Shaping a minibinder against a cyanobacterial ferredoxin

A phenylalanine stands out at this site, directly after a cysteine in a loop flanked by short helices. It belongs to the target, a cyanobacterial 2Fe-2S ferredoxin, which is a small electron carrier.

Target sequence: MSSITKSEETFTVTLINDKKEINKKILVREDEFILDVAEQKEIKLPYSCRAGACFDCLGKVISGKVEQTEKALEFLKPDELKAGYILLCAASPRSDCVIQTHQVEELFGED

Starting binder, a helical design of 71 residues: PPLDFYNMSREEREDEMLMFHKEAERMARNEGVTEEDVYRLYLENYGEEAAEIVARMFRYLRKRVRREAAQ

Predicted structure:
């Protein structure tokens, strides 16, 4: 059966974090949120709200393009956005990308 | 009344959390407010799940505010 005729591309999203021993590649559609797909693949990532409105799922784009919801863009400060920080629960790929996970402590400091 | 994040729609969670973010940021700028104060406030008004989430958010926002003030 033929699938949807609209162009809904799928990209390789590489999730990395050396301290958490994460180095996983997942296939994410442009209309999916990265956190949702990671959960489906049983990759344990931090989250709370699942809505792009808290810091728990913070990641950082190392390479590639990601688009976030309006609410997530409002939640993060402009300098944080420029540094590549994203909320994985509200972020979808727009190219193959590499994302560093577990970034809350990098942004805000430990403890 | 308590919030039930698991039964809220995504749009409802987005709206509520954005409101909580603005409230928590205002409180984080007030050094007289502690994380325990925030936890109790949200526990009384929204329940345990909301209190845990917002108190943790307040903790990070307090760090962001203090970092900005040190510049």
């Amino acid at each position: 059966m033929s699938s949807i005729t609209k162009s809904e591309e799928t990209f390789t999203v590489t999730l990395i974090n050396d301290k958490k021993e994460i180095n996983k590649k997942i296939l994410v559609r442009e209309d999916e949120f990265i956190l949702d797909v990671a959960e489906q693949k049983e990759i344990k990532l931090p989250y709370s709200c699942r809505a792009g409105a808290c810091f728990d799922c913070l990641g950082k784009v190392i390479s590639g393009k990601v688009e976030q919801t309006e609410k997530a863009l409002e939640f993060l400060k402009p300098d944080e956005l420029k540094a590549g920080y994203i909320l994985l629960c509200a972020a979808s790929p727009r190219s193959d990308c590499v994302i560093q996970t577990h970034q809350v402590e990098e942004l805000f400091g430990e403890d | 009344p308590p919030l039930d994040f698991y039964n809220m729609s995504r749009e409802e969670r987005e709206d509520e959390m954005l409101m909580f973010h603005k409230e928590a940021e205002r409180m984080a700028r007030n050094e007289g407010v502690t994380e325990e104060d925030v936890y109790r406030l949200y526990l009384e008004n929204y329940g345990e799940e909301a209190a845990e989430i917002v108190a943790r958010m307040f903790r990070y926002l307090r760090k962001r505010v203090r970092r900005e003030a040190a510049q």

That phenylalanine is target F55, and the binder faces the site with its first and third helices. Each step mutates the reference, meaning the best design so far. All structures and outcomes here are a model's predictions, and none is a laboratory measurement.

Step 1. If the E14R and D15Y variant were built, would it be expected to outbind the reference?

Result: Probably not; it falls short. Binder E14 and D15, in the first helix, both form salt bridges with target K71. R14 keeps only the packing against target A51, and Y15 finds no lasting partner. Replacing both acids beside a lysine, one of them with a positive charge, likely explains the loss.

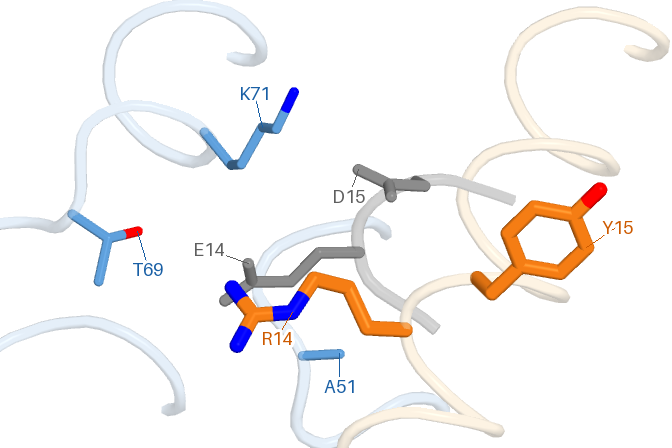
E14R and D15Y near target A51, T69 and K71, with old side chains gray, new ones orange and target residues blue. These views use one predicted model apiece and draw its polar contacts as dashes; the text goes by what most predictions agree on, which may be fewer bonds.

Step 2. For predicted binding, is the Y6W and D15E variant an upgrade or a downgrade?

Result: Neither; a sideways move. Binder Y6, in a loop, only grazes target R50, whereas the larger W6 rests against target C49 and R50. E15 preserves the salt bridge to target K71. Binder R64 slips off target F55, which may offset the added packing. The reference stays.

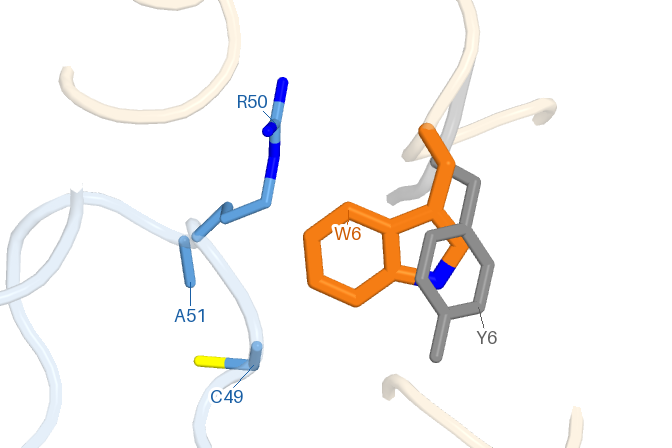
Y6W beside target C49, R50 and A51.

Step 3. Do E14W and I53L together favor or disfavor binding in the model?

Result: They do neither. W14 still lies against target A51 and K71, but the lysine loses its salt bridges to binder positions 14 and 15. In the third helix, L53 meets target S48 as isoleucine does. New contacts from binder F5 and R13 to the target's S48 to R50 stretch may compensate. Neither mutation is kept.

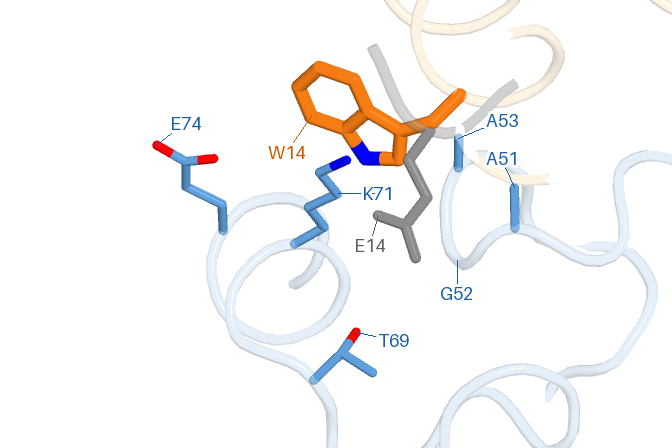
E14W among target A51, G52, A53, K71 and E74.

Step 4. Should R10A with K63N be considered a predicted downgrade from the reference?

Result: Yes, a large one. The model can no longer place the binder reliably. In the reference, binder R10 lies against target F33 and A51 and hydrogen bonds to the backbone of target R50 and C89. Binder K63 meets target F108 and the backbone of G109. Shortening both plausibly loosens a hold on each helix, though their shares cannot be separated.

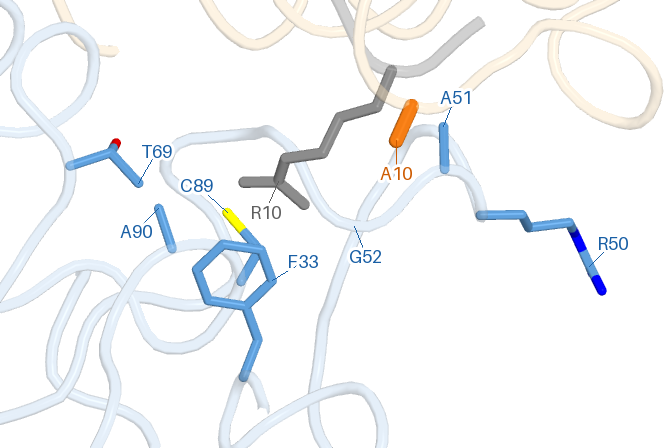
R10A near target F33, R50, A51 and C89.

Step 5. Is the pairing of I53L and Y60L predicted to be harmful or helpful?

Result: Helpful, apparently, and it becomes the reference. L53 stays on target S48, and L60 meets the same hydrophobic patch as the tyrosine: target F55, V104 and F108. In the first helix, binder L18 gains target F75 and binder H21 gains target F55, although binder R64 leaves F55. A compact leucine may let the helices settle better, but neither mutation is tested alone.

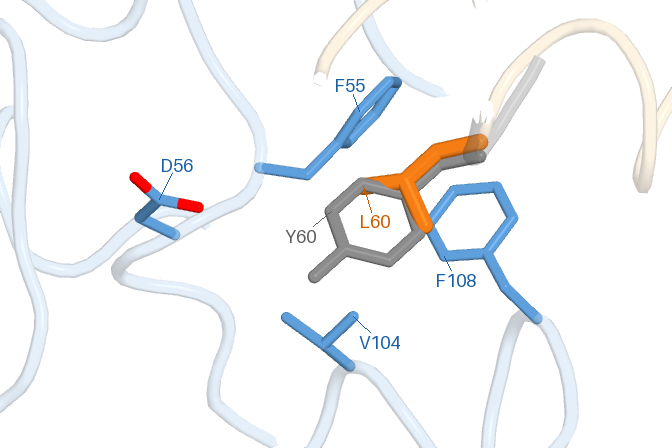
Y60L against target F55, V104 and F108.

Step 6. Do R13F and H21M tend to improve or spoil modelled binding?

Result: They seem to do neither. Binder R13 only skims target C49, R50 and A51 in this reference, while F13 settles onto C49 and A51. M21 takes over histidine's contacts with target F55 and F75, and binder M57 loses target C54. Small gains and losses may cancel, and the reference stands.

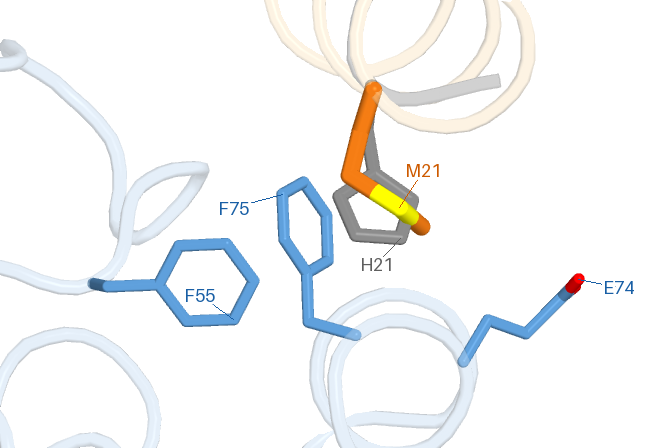
H21M beside target F55, E74 and F75.

Step 7. Would a variant carrying R13Y and E14V be expected to beat the reference?

Result: Probably not; it comes out behind. Y13 touches target A51 and hydrogen bonds to the backbone of target C49. V14 keeps the packing on target A51 and K71 but cannot form a salt bridge. Binder R10 also loses its hydrogen bond to target C89, so the cost may partly lie in disturbing a neighbor.

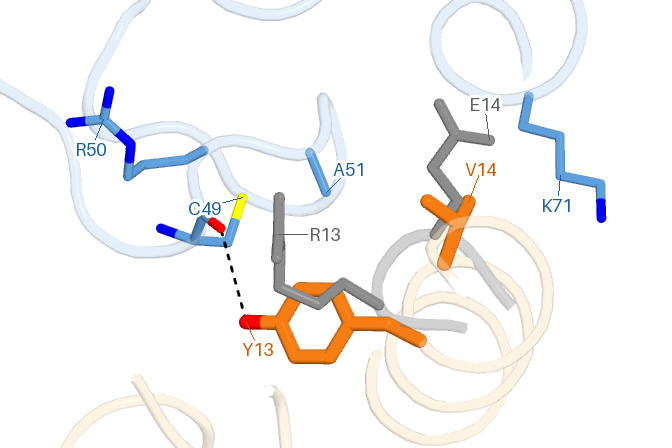
R13Y and E14V near target C49, R50, A51 and K71.

Step 8. In the prediction, is R13E with E68D an upgrade or a downgrade?

Result: A large downgrade. E13 rests on target A51. D68, in the third helix, forms a salt bridge with target K77, which E68 hardly reaches, while binder E25 loses its own bridge to that lysine. These contacts do not explain so large a drop. One possibility is that an acid suits position 13 poorly, facing a loop whose backbone carbonyls want hydrogen bond donors.

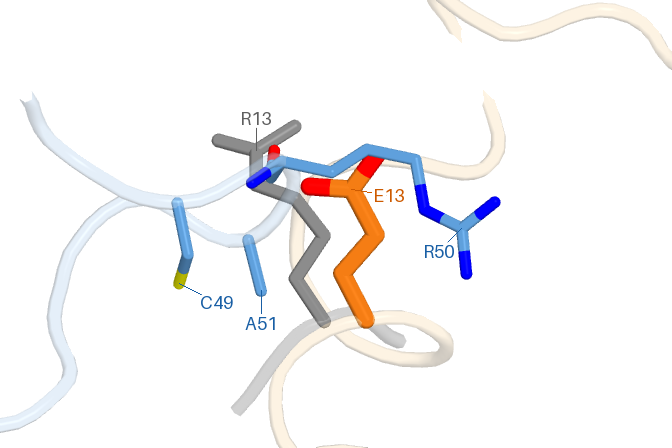
R13E beside target C49, R50 and A51.

Step 9. Are H21M and E44R computed to favor or disfavor binding?

Result: They favor it, and both pass into the reference. M21 keeps target F75 and trades target F55 for A53, nonpolar surroundings that suit a flexible methionine. Position 44, in the second helix, has no lasting target contact before or after. Binder R13 gains a hydrogen bond to the backbone of target R50, binder L18 meets target K71 and binder K22 meets target E74, while binder R64 leaves target F108. H21M brings no net gain alongside R13F in step 6, so it cannot simply take the credit.

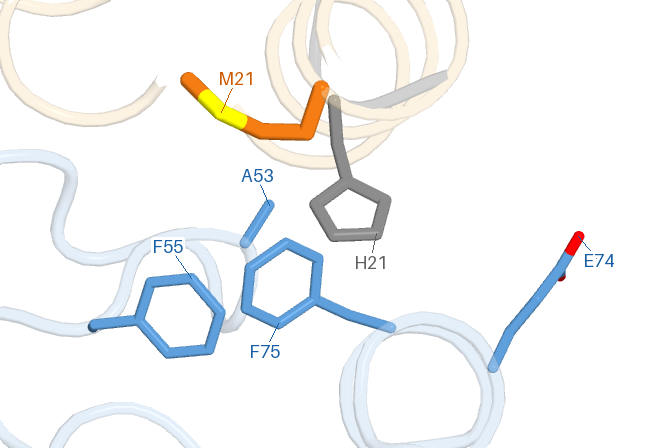
H21M among target A53, F55, E74 and F75.

Step 10. Does the model count E14N with L60F as a downgrade?

Result: Yes, a downgrade. N14 keeps target A51 and K71, and F60 keeps target F55, V104 and F108. Binder R10 gains a salt bridge to target D36, but binder R13 loses its bond to target R50, and binder R59 its bridge to target D111. The bulkier ring may shift the binder, though removing the charge at 14 could also matter.

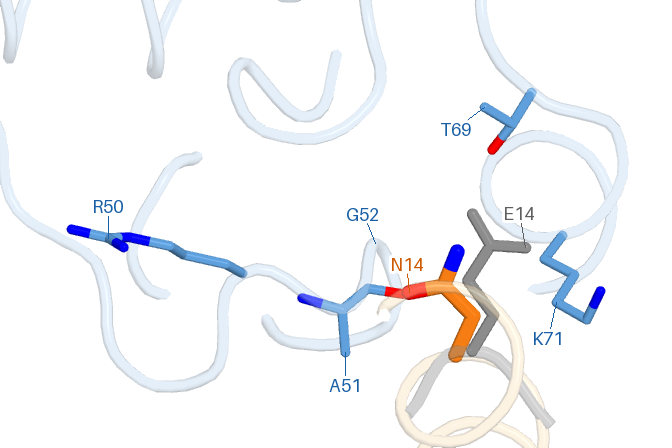
E14N near target A51, G52, T69 and K71.

Step 11. Are L18R and R67K harmful or helpful to predicted binding?

Result: Harmful, apparently. Binder L18 lies across target K71, E74 and F75. R18 forms a salt bridge with E74 but leaves F75 and brings positive charge close to K71, while binder D15 and K22 lose their bridges. Binder R67 pairs with target E80 and hydrogen bonds to the backbone of target L107; the shorter K67 holds neither. Either change could be costly.

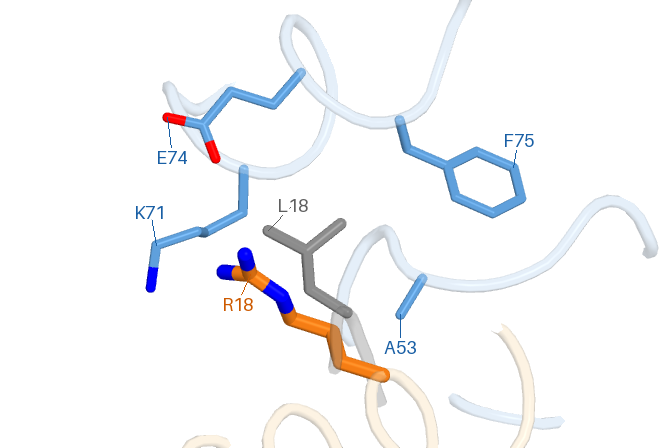
L18R beside target K71, E74 and F75.

Step 12. Do L18V and L61I tend to improve or spoil the predicted interaction?

Result: They tend to spoil it. The shorter V18 reaches only target K71, giving up E74 and F75, and binder K22 also parts from target E74. I61 stays against target F55, as leucine does. Lost reach is a plausible cause, and both new residues branch next to the backbone, which helices accommodate less readily.

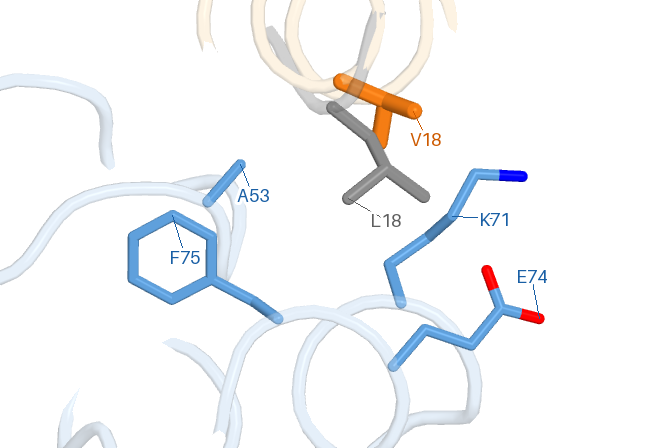
L18V near target K71, E74 and F75.

Step 13. If built, would the M17F and K63S variant be expected to bind better than the reference?

Result: Probably not; it falls short. Binder M17 lies against target C49 and A51, whereas the rigid F17 keeps only C49. Binder K63 lays its chain on target F108 and pairs its charge with target D111; S63 merely brushes F108. Both positions appear to benefit from long, flexible side chains.

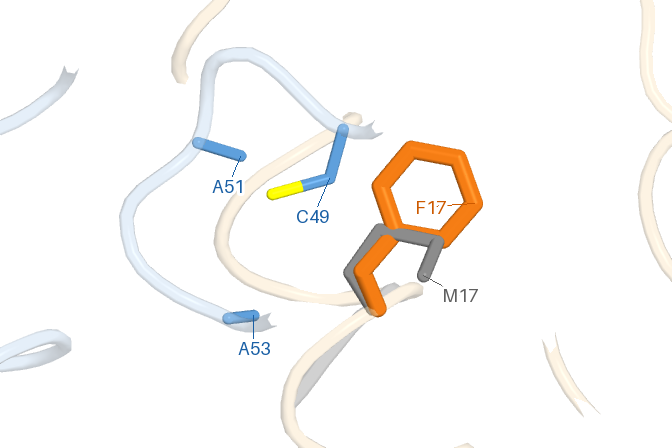
M17F beside target C49, A51 and A53.

Step 14. For modelled binding, are R10K and L60A an upgrade or a downgrade?

Result: A steep downgrade. K10 keeps the charge and the contact with target F33, but loses arginine's hydrogen bonds to the backbone of target R50 and C89. Binder R13 loses R50 too. A60 still touches target F55 and F108 but no longer reaches V104. Fewer hydrogen bonds and an underfilled patch probably both contribute.

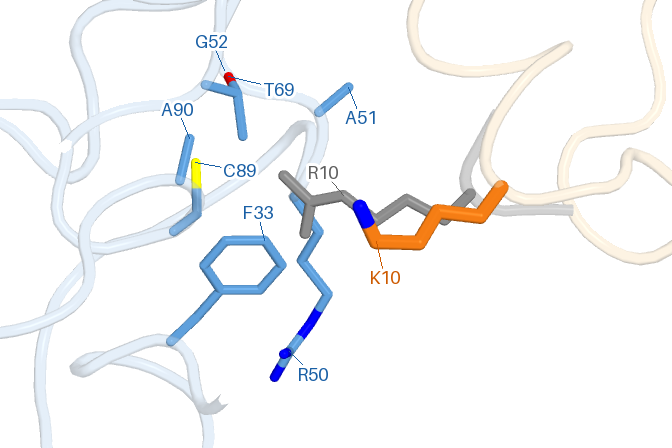
R10K near target F33, R50 and C89.

Step 15. Do E16Y and M27L favor or disfavor predicted binding?

Result: They do neither. Both positions are in the first helix, and neither engages the target steadily before or after, which probably explains the tie. Elsewhere, binder L53 gains target S48 and binder R59 loses target D111. The reference is unchanged.

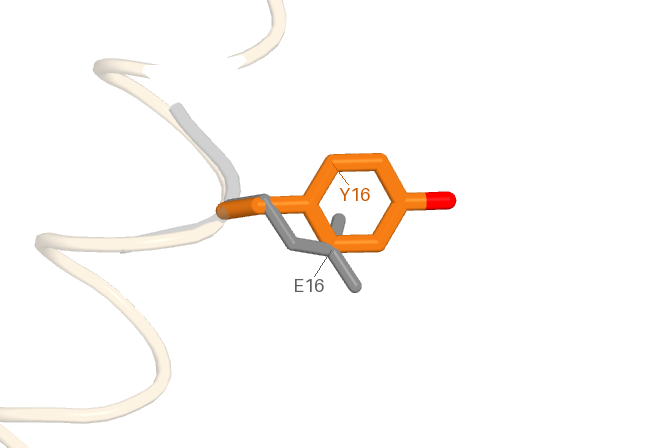
E16Y, with no target residue near enough to be drawn.

Step 16. Should R13A with E14H be regarded as a downgrade in the model?

Result: Yes, and a large one. Binder R13 hydrogen bonds to the backbone of target C49 and R50, while A13 only grazes target A51. H14 touches more than the glutamate does, spanning target A51, G52, A53 and K71 and bonding to the A51 backbone. Binder R10 gains target D36, and binder R59 loses target D111. The extra contact apparently cannot make up for what is removed.

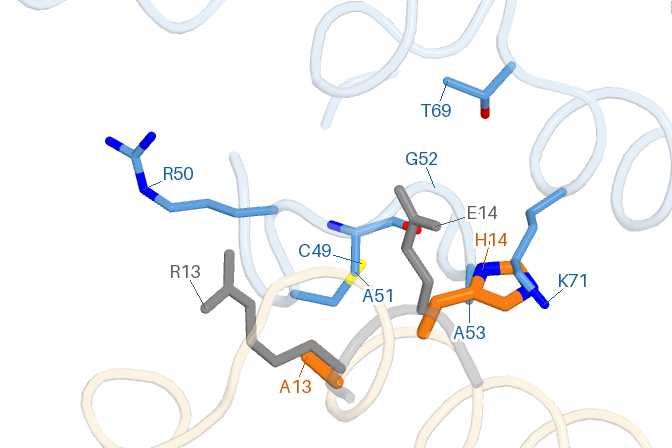
R13A and E14H along target C49 to A53 and beside K71.

Step 17. Are E25W and R64I predicted to be harmful or helpful?

Result: Very harmful, apparently. The model finds no trustworthy arrangement for the complex. In the reference, binder E25 pairs with target K77. Binder R64 lies against target F55 and K77, hydrogen bonds to the backbone of target F75 and forms a salt bridge with target E80. Hydrophobic replacements cannot reproduce those polar links, which likely outweighs relieving the repulsion between R64 and K77.

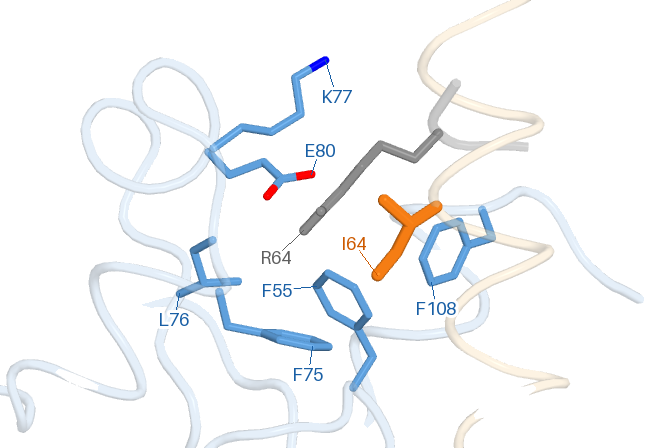
R64I among target F55, F75, K77 and E80.

Step 18. Do M21H and L60Y tend to improve or spoil computed binding?

Result: They spoil it badly. Both restore starting residues. H21 keeps target F75 but loses A53, and Y60 meets the same patch as leucine. Binder L18 comes away from target E74 and F75, and binder K22 loses its packing on E74. Because L53 and R44 remain, this supports the value of M21 and L60 as a pair, without separating them.

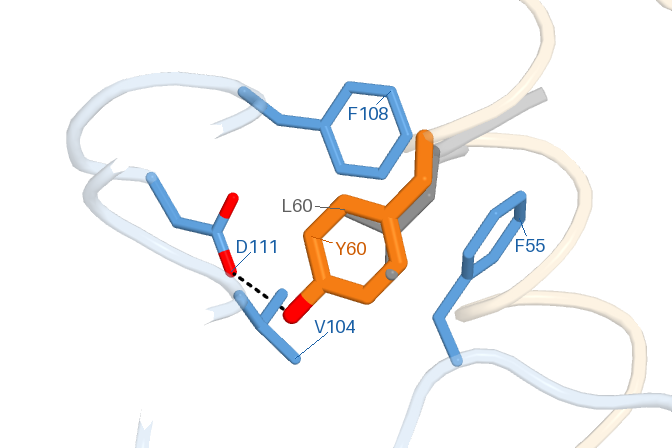
L60Y against target F55, V104 and F108, near D111.

The best design overall comes from step 9 and carries H21M, E44R, I53L and Y60L. It has a confidently modelled interface and is predicted to bind far better than the starting design.

Final sequence: PPLDFYNMSREEREDEMLMFMKEAERMARNEGVTEEDVYRLYLRNYGEEAAELVARMFRLLRKRVRREAAQ

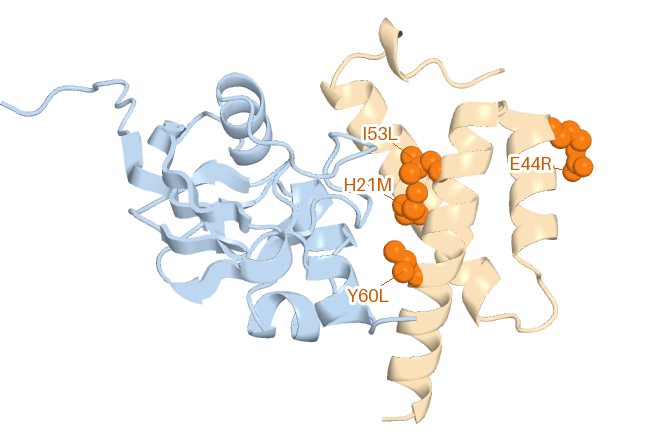
The final complex, with the target pale blue, the binder pale orange and side chains that differ from the start as orange spheres.

What does this target want from a binder? The predictions favor a nonpolar center with long polar side chains around it, although paired mutations make each individual preference an inference. At the center, binder M17, L18 and M21 cover target C49, A51, A53 and F75, while binder M57, L60 and L61 gather around target F55. Leucine looks best at 60, where designs with alanine, phenylalanine or tyrosine fare worse.

Around that center, the predictions favor arginine at binder positions 10 and 13 for hydrogen bonds to the target backbone, and at 64 and 67 to pair with target E80. Binder K63 serves both target F108 and D111, and acids at binder 15 and 25 complement target K71 and K77. There may be some latitude, since designs with F13, W14 or E15 hold level.

The predictions disfavor shortening those long basic side chains, swapping R10 or R67 for lysine, putting an acid at 13, placing positive charge beside target K71, and shrinking L18. A new contact is no assurance of better predicted binding, especially when neighboring residues lose theirs.